Designing a minibinder against a Pseudomonas acyl-CoA-binding protein

Our target is the acyl-CoA-binding protein from Pseudomonas, with this sequence: MRDDLEARFLETQNRLSQLRTGPPVEKRILLWMLCSQATCGDYSDEKVDSQVIKDRSRHEVESWAAGWRELKGVPRDAAKHLYLRLADTIRG

We start from this 68-residue minibinder: SEAERQAEIRRQIRLAEFLTSHLKVLIEEFEALLRENGEVAEIARELAAKARRRIAALRRKIRELRAQ

Modelled complex:
């Protein structure tokens, strides 16, 4: 039964989306790549092409994609746990 | 051109440094999961080991890029 983990994951995404200034940039990209692994699974070029990435710099997009590739093989639930742990370090 | 080559080398170094930094953070979180939850411990141990190998490779790549 994974209902509690999924609920916490969604609630935390909402909490972080409501931050006025957002997370620090280094944590923002790490959160983004963990979220991608948790929701989409392993990186693929097709999945990147299907993402809406407007309003992102080239460096941010490259960092996100490279980081997501390094998460290959991380189970979705493990990525959710890592996301939640990182989000707990963000106070606000 | 040479300027374009050097800009690309610097970009590759920045990306490798970014990945090294973030993999170190992930290792800390994998190891924290080991301490908290035995159910995921084997997966977390394997992922931490993989991340450490990747960091070593990235550091070697950075040294090679900087020597150019």
């Amino acid at each position: 039964m994974r209902d509690d983990l999924e609920a916490r994951f969604l609630e935390t995404q909402n909490r972080l989306s409501q931050l006025r200034t957002g997370p620090p940039v280094e944590k923002r990209i790490l959160l983004w790549m963990l979220c991608s692994q948790a929701t989409c699974g392993d990186y693929s070029d097709e999945k990147v092409d299907s993402q809406v990435i407007k309003d992102r710099s080239r460096h941010e997009v490259e960092s996100w994609a490279a980081g997501w590739r390094e998460l290959k093989g991380v189970p979705r639930d493990a990525a959710k746990h890592l996301y939640l742990r990182l989000a707990d370090t963000i106070r606000g | 051109s040479e300027a374009e080559r050097q800009a690309e080398i610097r970009r590759q170094i920045r990306l490798a440094e970014f990945l090294t930094s973030h993999l170190k953070v992930l290792i800390e979180e994998f190891e924290a999961l080991l301490r908290e939850n035995g159910e995921v411990a084997e997966i977390a141990r394997e992922l931490a080991a993989k991340a450490r190998r990747r960091i070593a490779a990235l550091r070697r790549k950075i040294r090679e890029l900087r020597a150019q």

However plausible they look, the structures and binding effects that follow are all computed, not measured.

We begin with histidine in place of the binder's Arg14, which sits on its first helix and rests against the target's His59. Predicted binding is about the same. The histidine finds no lasting partner, while the binder's Val40 picks up target His81, so the old contact seems dispensable. The starting design remains the running best.

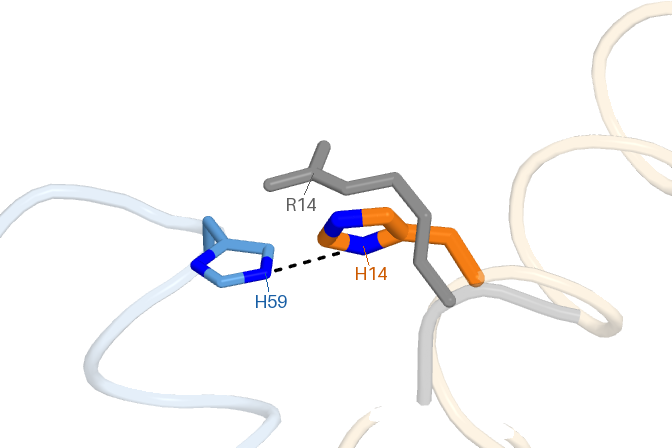
Histidine in place of Arg14 near target His59, with the old side chain gray, the new one orange and target residues blue. These views use one predicted model apiece and draw its polar contacts as dashes; the text follows the consensus of the predictions, so the two can differ.

Further along that helix comes leucine in place of Glu29, which forms a salt bridge with the target's Arg85. The predicted effect is positive, and this mutant becomes the running best. Leucine lies against target Leu82, Arg85 and Leu86. Covering two leucines and an arginine's hydrocarbon stem is probably worth more here than the charge pair.

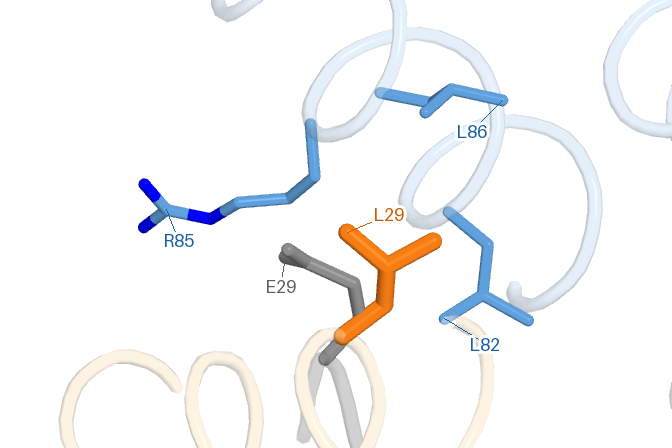
Leucine in place of Glu29, with target Leu82, Arg85 and Leu86.

One turn on, we have phenylalanine in place of Leu33, which nestles among the target's His81, Leu82 and Arg85. This mutant is a poorer predicted binder. The ring keeps the first two neighbors but loses the arginine, suggesting that a branched side chain fits better than a flat one. Leu33 stays.

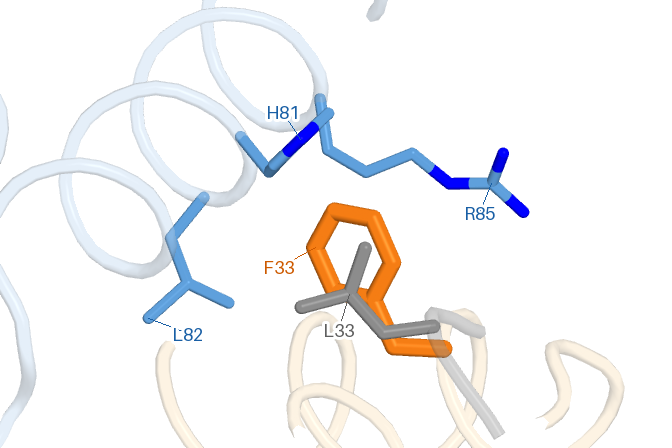
Phenylalanine in place of Leu33, with target His81, Leu82 and Arg85.

On the binder's second helix, consider glutamine in place of Lys50, which donates a hydrogen bond to the backbone of target Lys72. The calculation disfavors it, so we keep lysine. Glutamine can donate hydrogen bonds too, but it makes no stable contact here, perhaps because it is shorter and uncharged.

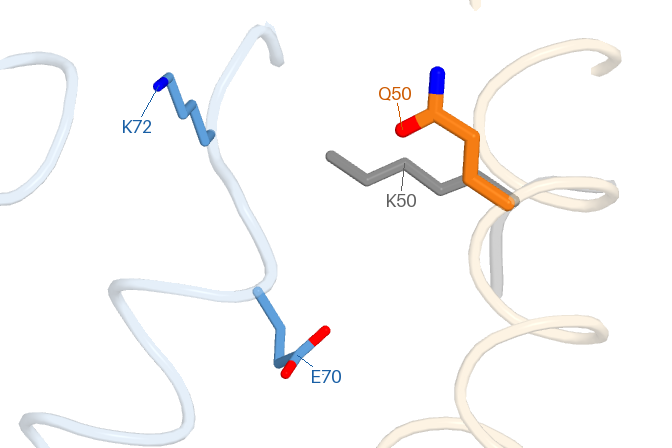
Glutamine in place of Lys50, with target Glu70 and Lys72.

Now a charge reversal early in the first helix: aspartate in place of Arg11, which pairs with the target's Glu62 while lying near its positively charged Arg58. The mutation is predicted to diminish binding and is dropped. Aspartate engages neither residue. Losing the salt bridge apparently outweighs any relief from having two arginines close together.

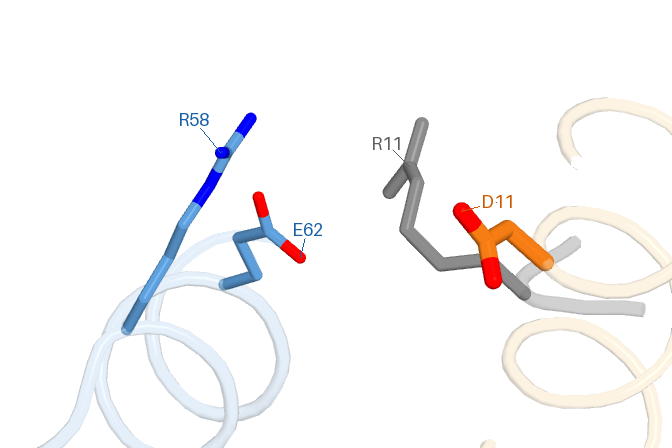
Aspartate in place of Arg11, with target Arg58 and Glu62.

Next is histidine in place of Leu15, a first-helix residue lying against the target's Ser63 and Ala66. This mutant is expected to be a far weaker binder. Histidine holds no contact, the binder shifts, and its Arg11 loses the salt bridge to target Glu62. Leucine, which we retain, probably seats the helix over these small side chains in a way a polar ring cannot.

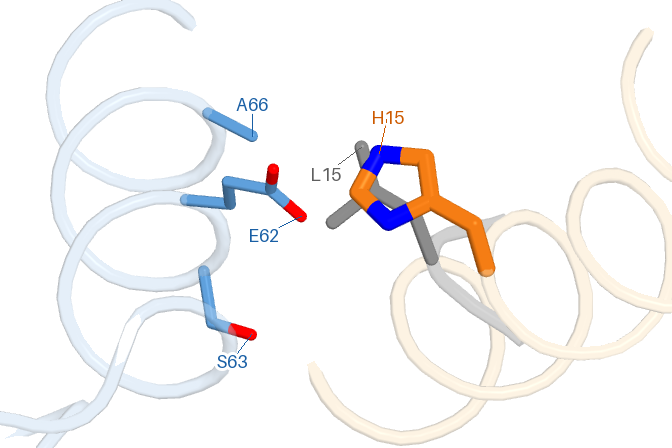
Histidine in place of Leu15, with target Glu62, Ser63 and Ala66.

What about tyrosine in place of His22, which touches target Leu30 from the middle of the first helix? The predicted effect is negative, and histidine stays. Tyrosine reaches the target's Ile29, Leu30 and Met33, but the binder's Leu15 loses touch with target Ser63. The larger ring may win local contacts at the expense of the fit nearby.

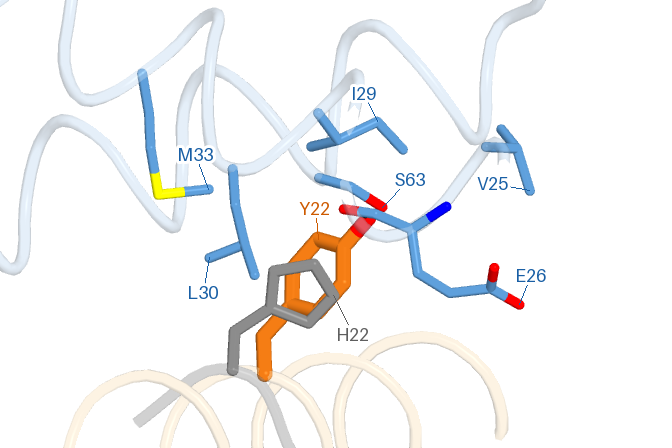
Tyrosine in place of His22, with target residues including Ile29, Leu30, Met33 and Ser63.

A turn back, we have alanine in place of Leu19, which leans on target Ala66. This is disfavored by the calculation and set aside. Alanine falls short of the target, and the binder's Leu15 comes away from target Ser63 and Ala66. Although binder Phe18 and His22 gain contacts, this stretch seems to need bulk at position 19.

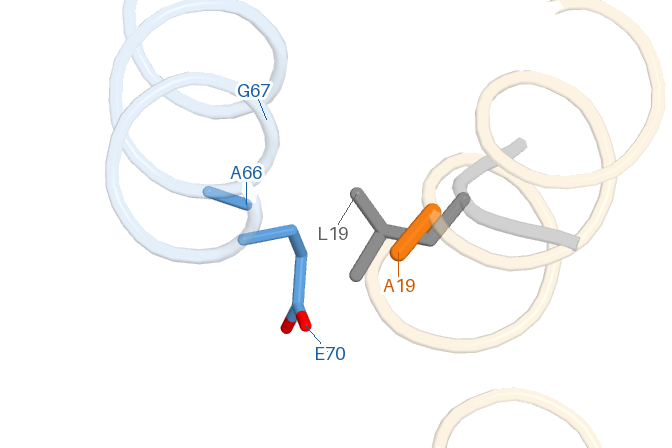
Alanine in place of Leu19, with target Ala66, Gly67 and Glu70.

At the far end of the first helix comes tyrosine in place of Glu36, which lies along target Arg85 and forms a salt bridge with it. The result is a poorer predicted binder, leaving the running best unchanged. Tyrosine has no persistent contact, so the lost charge pair is the likely cost.

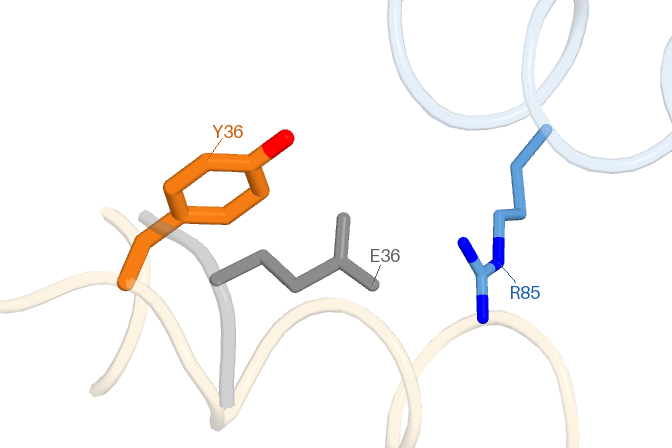
Tyrosine in place of Glu36, with target Arg85.

We can also put leucine in place of Glu36, again replacing the partner of target Arg85. This too is predicted to diminish binding. Leucine does not engage the target, binder Arg35 ends up near the like-charged Arg85, and binder Leu15 loses target Ser63. Both mutants suggest that position 36, unlike 29, is better served by a negative charge, and glutamate stays.

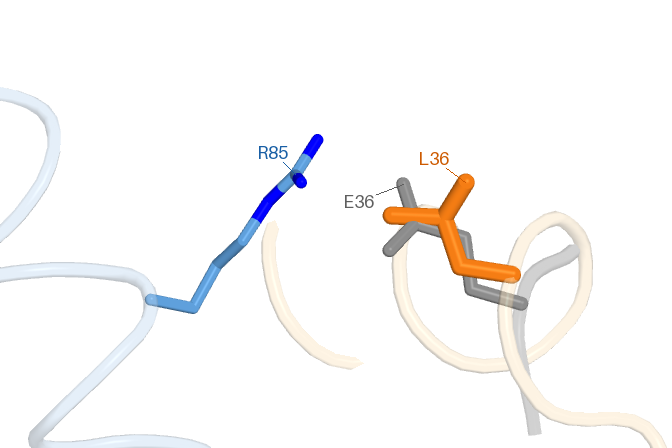
Leucine in place of Glu36, with target Arg85.

Now take arginine in place of Phe18, whose ring extends from the first helix to the target's Ile29 and Ser63. The predicted effect is neutral, so the mutation is not carried forward. Arginine gives up the isoleucine but touches and hydrogen-bonds to the serine. Among other adjustments, binder Leu15 trades target Ser63 and Ala66 for Glu62. The gains and losses plausibly cancel.

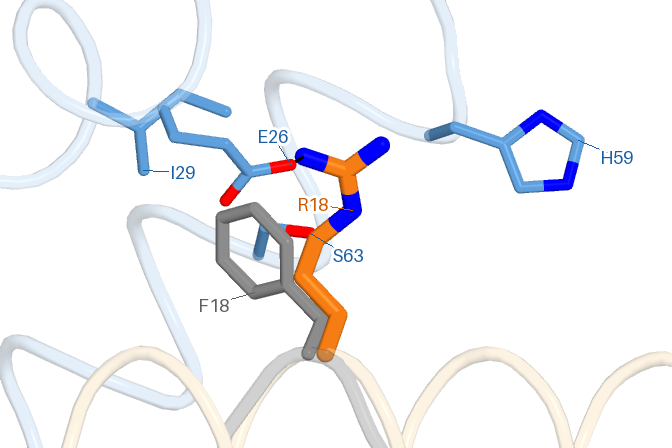
Arginine in place of Phe18, with target Glu26, Ile29, His59 and Ser63.

On the same helix, we try valine in place of Leu23, which touches target Glu70. We get a poorer predicted binder and keep leucine. Valine no longer reaches the target reliably. Its shorter length probably matters, and branching next to the backbone also makes it less suited to a helix.

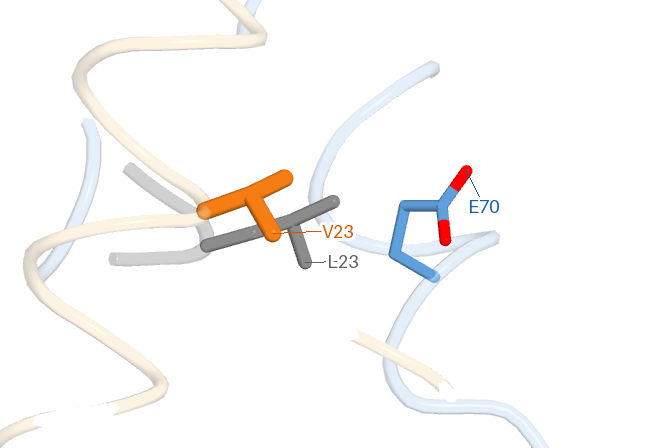
Valine in place of Leu23, with target Glu70.

The next mutant has two first-helix mutations, tyrosine in place of Leu26 and tyrosine in place of Phe30. The leucine contacts the target's Leu30 and Leu71, and the phenylalanine its Leu82. The pair is disfavored by the calculation, and neither is kept. The binder shifts, with Tyr26 meeting target Glu26, Leu30 and Met33, and Tyr30 meeting target Leu30. Binder Leu15 and Leu19 lose their hold on target Ala66. Extra bulk and hydroxyl groups may suit this greasy surface poorly, though we cannot separate the two mutations.

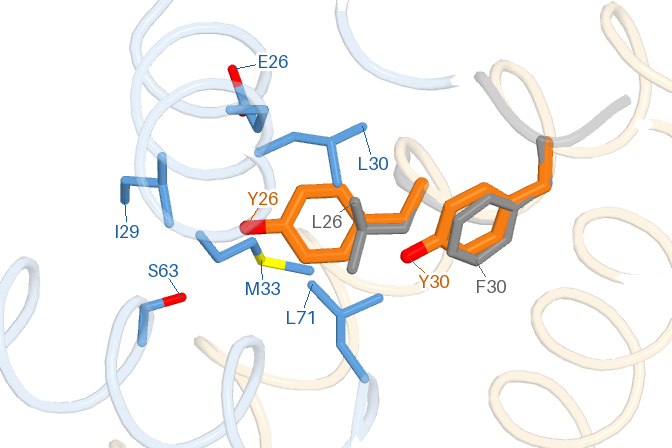
Tyrosines in place of Leu26 and Phe30, with the old binder laid onto the new pose and target residues including Glu26, Leu30, Met33 and Leu71.

Back on the second helix, we have arginine in place of Leu47, which rests on Val74 in a target loop. This is predicted to boost binding and gives us a new running best. Arginine keeps the valine contact and hydrogen-bonds to the backbone of target Glu70 and Lys72, while binder Lys50 gives up its own bond to Lys72. The arginine's stem seems to do leucine's job while its tip reaches exposed carbonyls.

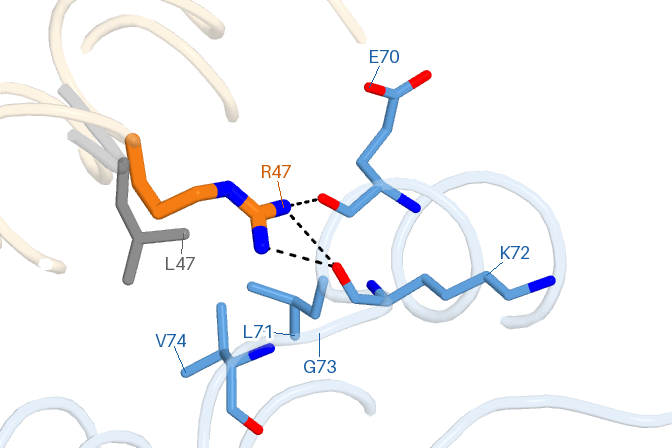
Arginine in place of Leu47, with target residues Glu70 through Val74.

In the loop between the binder's helices comes phenylalanine in place of Val40, which touches target Ala78. The predicted effect is strongly positive, and this mutant takes over as the running best. The ring meets the target's Pro75, Asp77, Ala78 and His81, and binder Phe30 gains target Val74. Phenylalanine probably covers a surface that valine is too small to span.

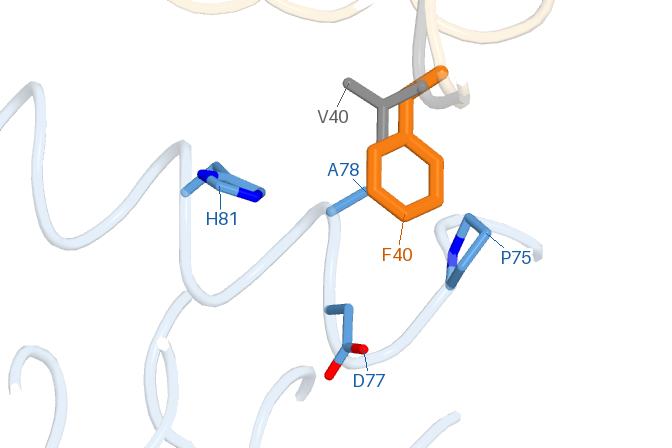
Phenylalanine in place of Val40, with target Pro75, Asp77, Ala78 and His81.

Now consider phenylalanine in place of Leu26, the binder residue against target Leu30 and Leu71. Predicted binding hardly changes, so leucine stays. The ring keeps both neighbors and adds the target's Met33 and Leu34. Perhaps the cost of accommodating it offsets the extra contact.

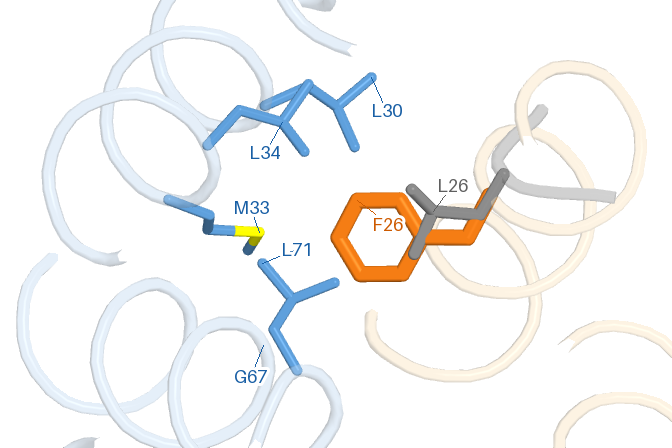
Phenylalanine in place of Leu26, with target Leu30, Met33, Leu34, Gly67 and Leu71.

Then comes tryptophan in place of Leu26, facing the same target leucines. This mutant is expected to be a much weaker binder and is discarded. Tryptophan touches the same residues as phenylalanine, so the contacts alone do not explain the difference. The double ring may simply exceed the available room.

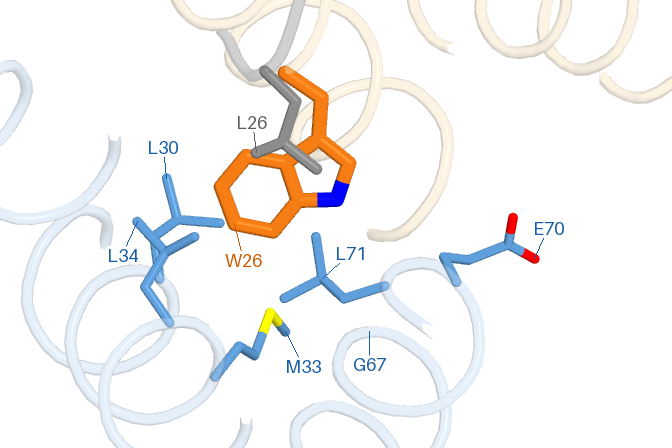
Tryptophan in place of Leu26, with target residues including Leu30, Met33, Leu34 and Leu71.

Next we change both helices, with threonine in place of His22 and tyrosine in place of Arg54. The histidine touches target Leu30 and hydrogen-bonds to the backbone of target Glu26, while the arginine forms a salt bridge with target Glu70. The calculation is indifferent to the pair, and the running best stands. Threonine contacts target Leu30 and Met33, and tyrosine lies against Glu70 without the charge pairing. Binder Leu23 and Arg47 lose their links to that glutamate, while Arg11 and Phe18 gain contacts. New packing may balance lost polar bonds, or one mutation may mask the other.

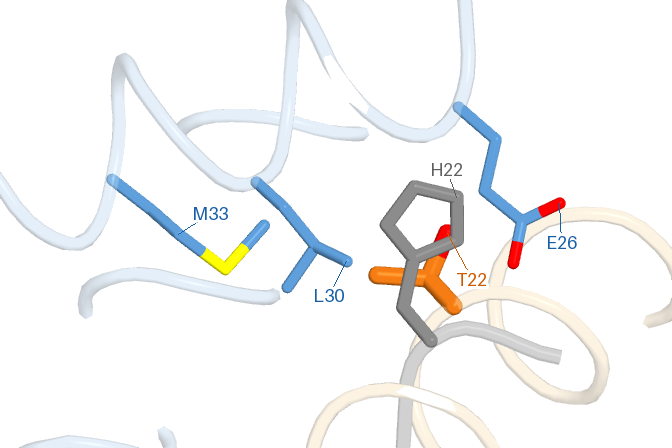
Threonine in place of His22, with target Glu26, Leu30 and Met33.

Now two neighbors change together, with threonine in place of Phe18 and phenylalanine in place of Leu19. The old ring touches the target's Ile29 and Ser63, and the leucine its Ala66. This mutant is a better predicted binder and becomes the running best. Thr18 touches and hydrogen-bonds to target His59, while Phe19 spans target Ala66 and Glu70. Binder His22 gains target Met33, though Arg47 loses its bond to the Glu70 backbone. Moving the aromatic bulk along one position may match the surface better, but the credit belongs to the pair.

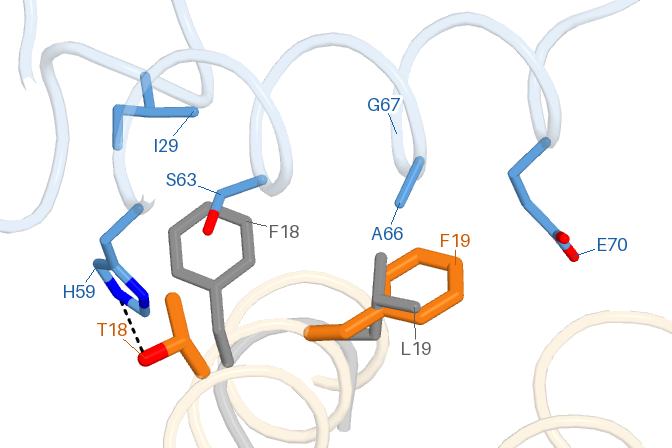
Threonine in place of Phe18 and phenylalanine in place of Leu19, with target residues including Ile29, His59, Ser63, Ala66 and Glu70.

That mutant is the best overall, and a far better predicted binder than the start. It carries the new residues Thr18, Phe19, Leu29, Phe40 and Arg47, and has this sequence: SEAERQAEIRRQIRLAETFTSHLKVLIELFEALLRENGEFAEIARERAAKARRRIAALRRKIRELRAQ

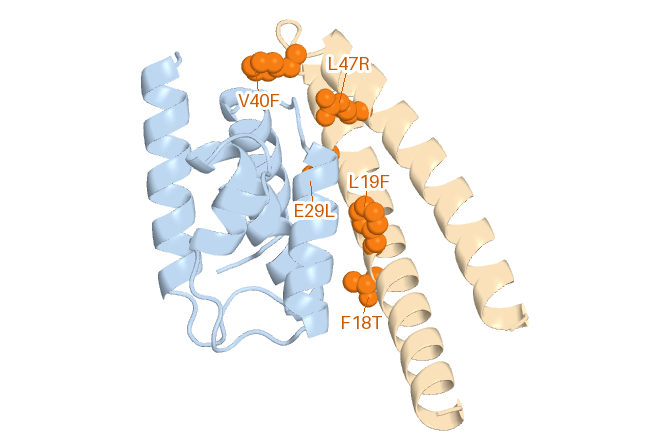
The whole final complex, with the target pale blue, the binder pale orange and side chains that differ from the start as orange spheres.

So what does this target want from a binder? The predictions favor a nonpolar face along the first helix, with leucines at binder positions 15, 23, 26, 29 and 33. They also favor a sizable nonpolar residue at 19, at best phenylalanine paired with threonine at 18. The largest predicted gain comes from phenylalanine at loop position 40, against the target's Pro75, Asp77, Ala78 and His81.

Around that face, the predictions favor charged side chains with specific partners: glutamate at 36 for the target's Arg85, and arginine at 47 for the target backbone around Lys72. At 11, they prefer arginine to aspartate.

They disfavor histidine at 15, shorter side chains at 19 and 23, and uncharged replacements at 36. They also caution against tyrosine at 22, phenylalanine at 33, paired tyrosines at 26 and 30, and especially tryptophan at 26. A larger ring appears to pay only where the target has room for it.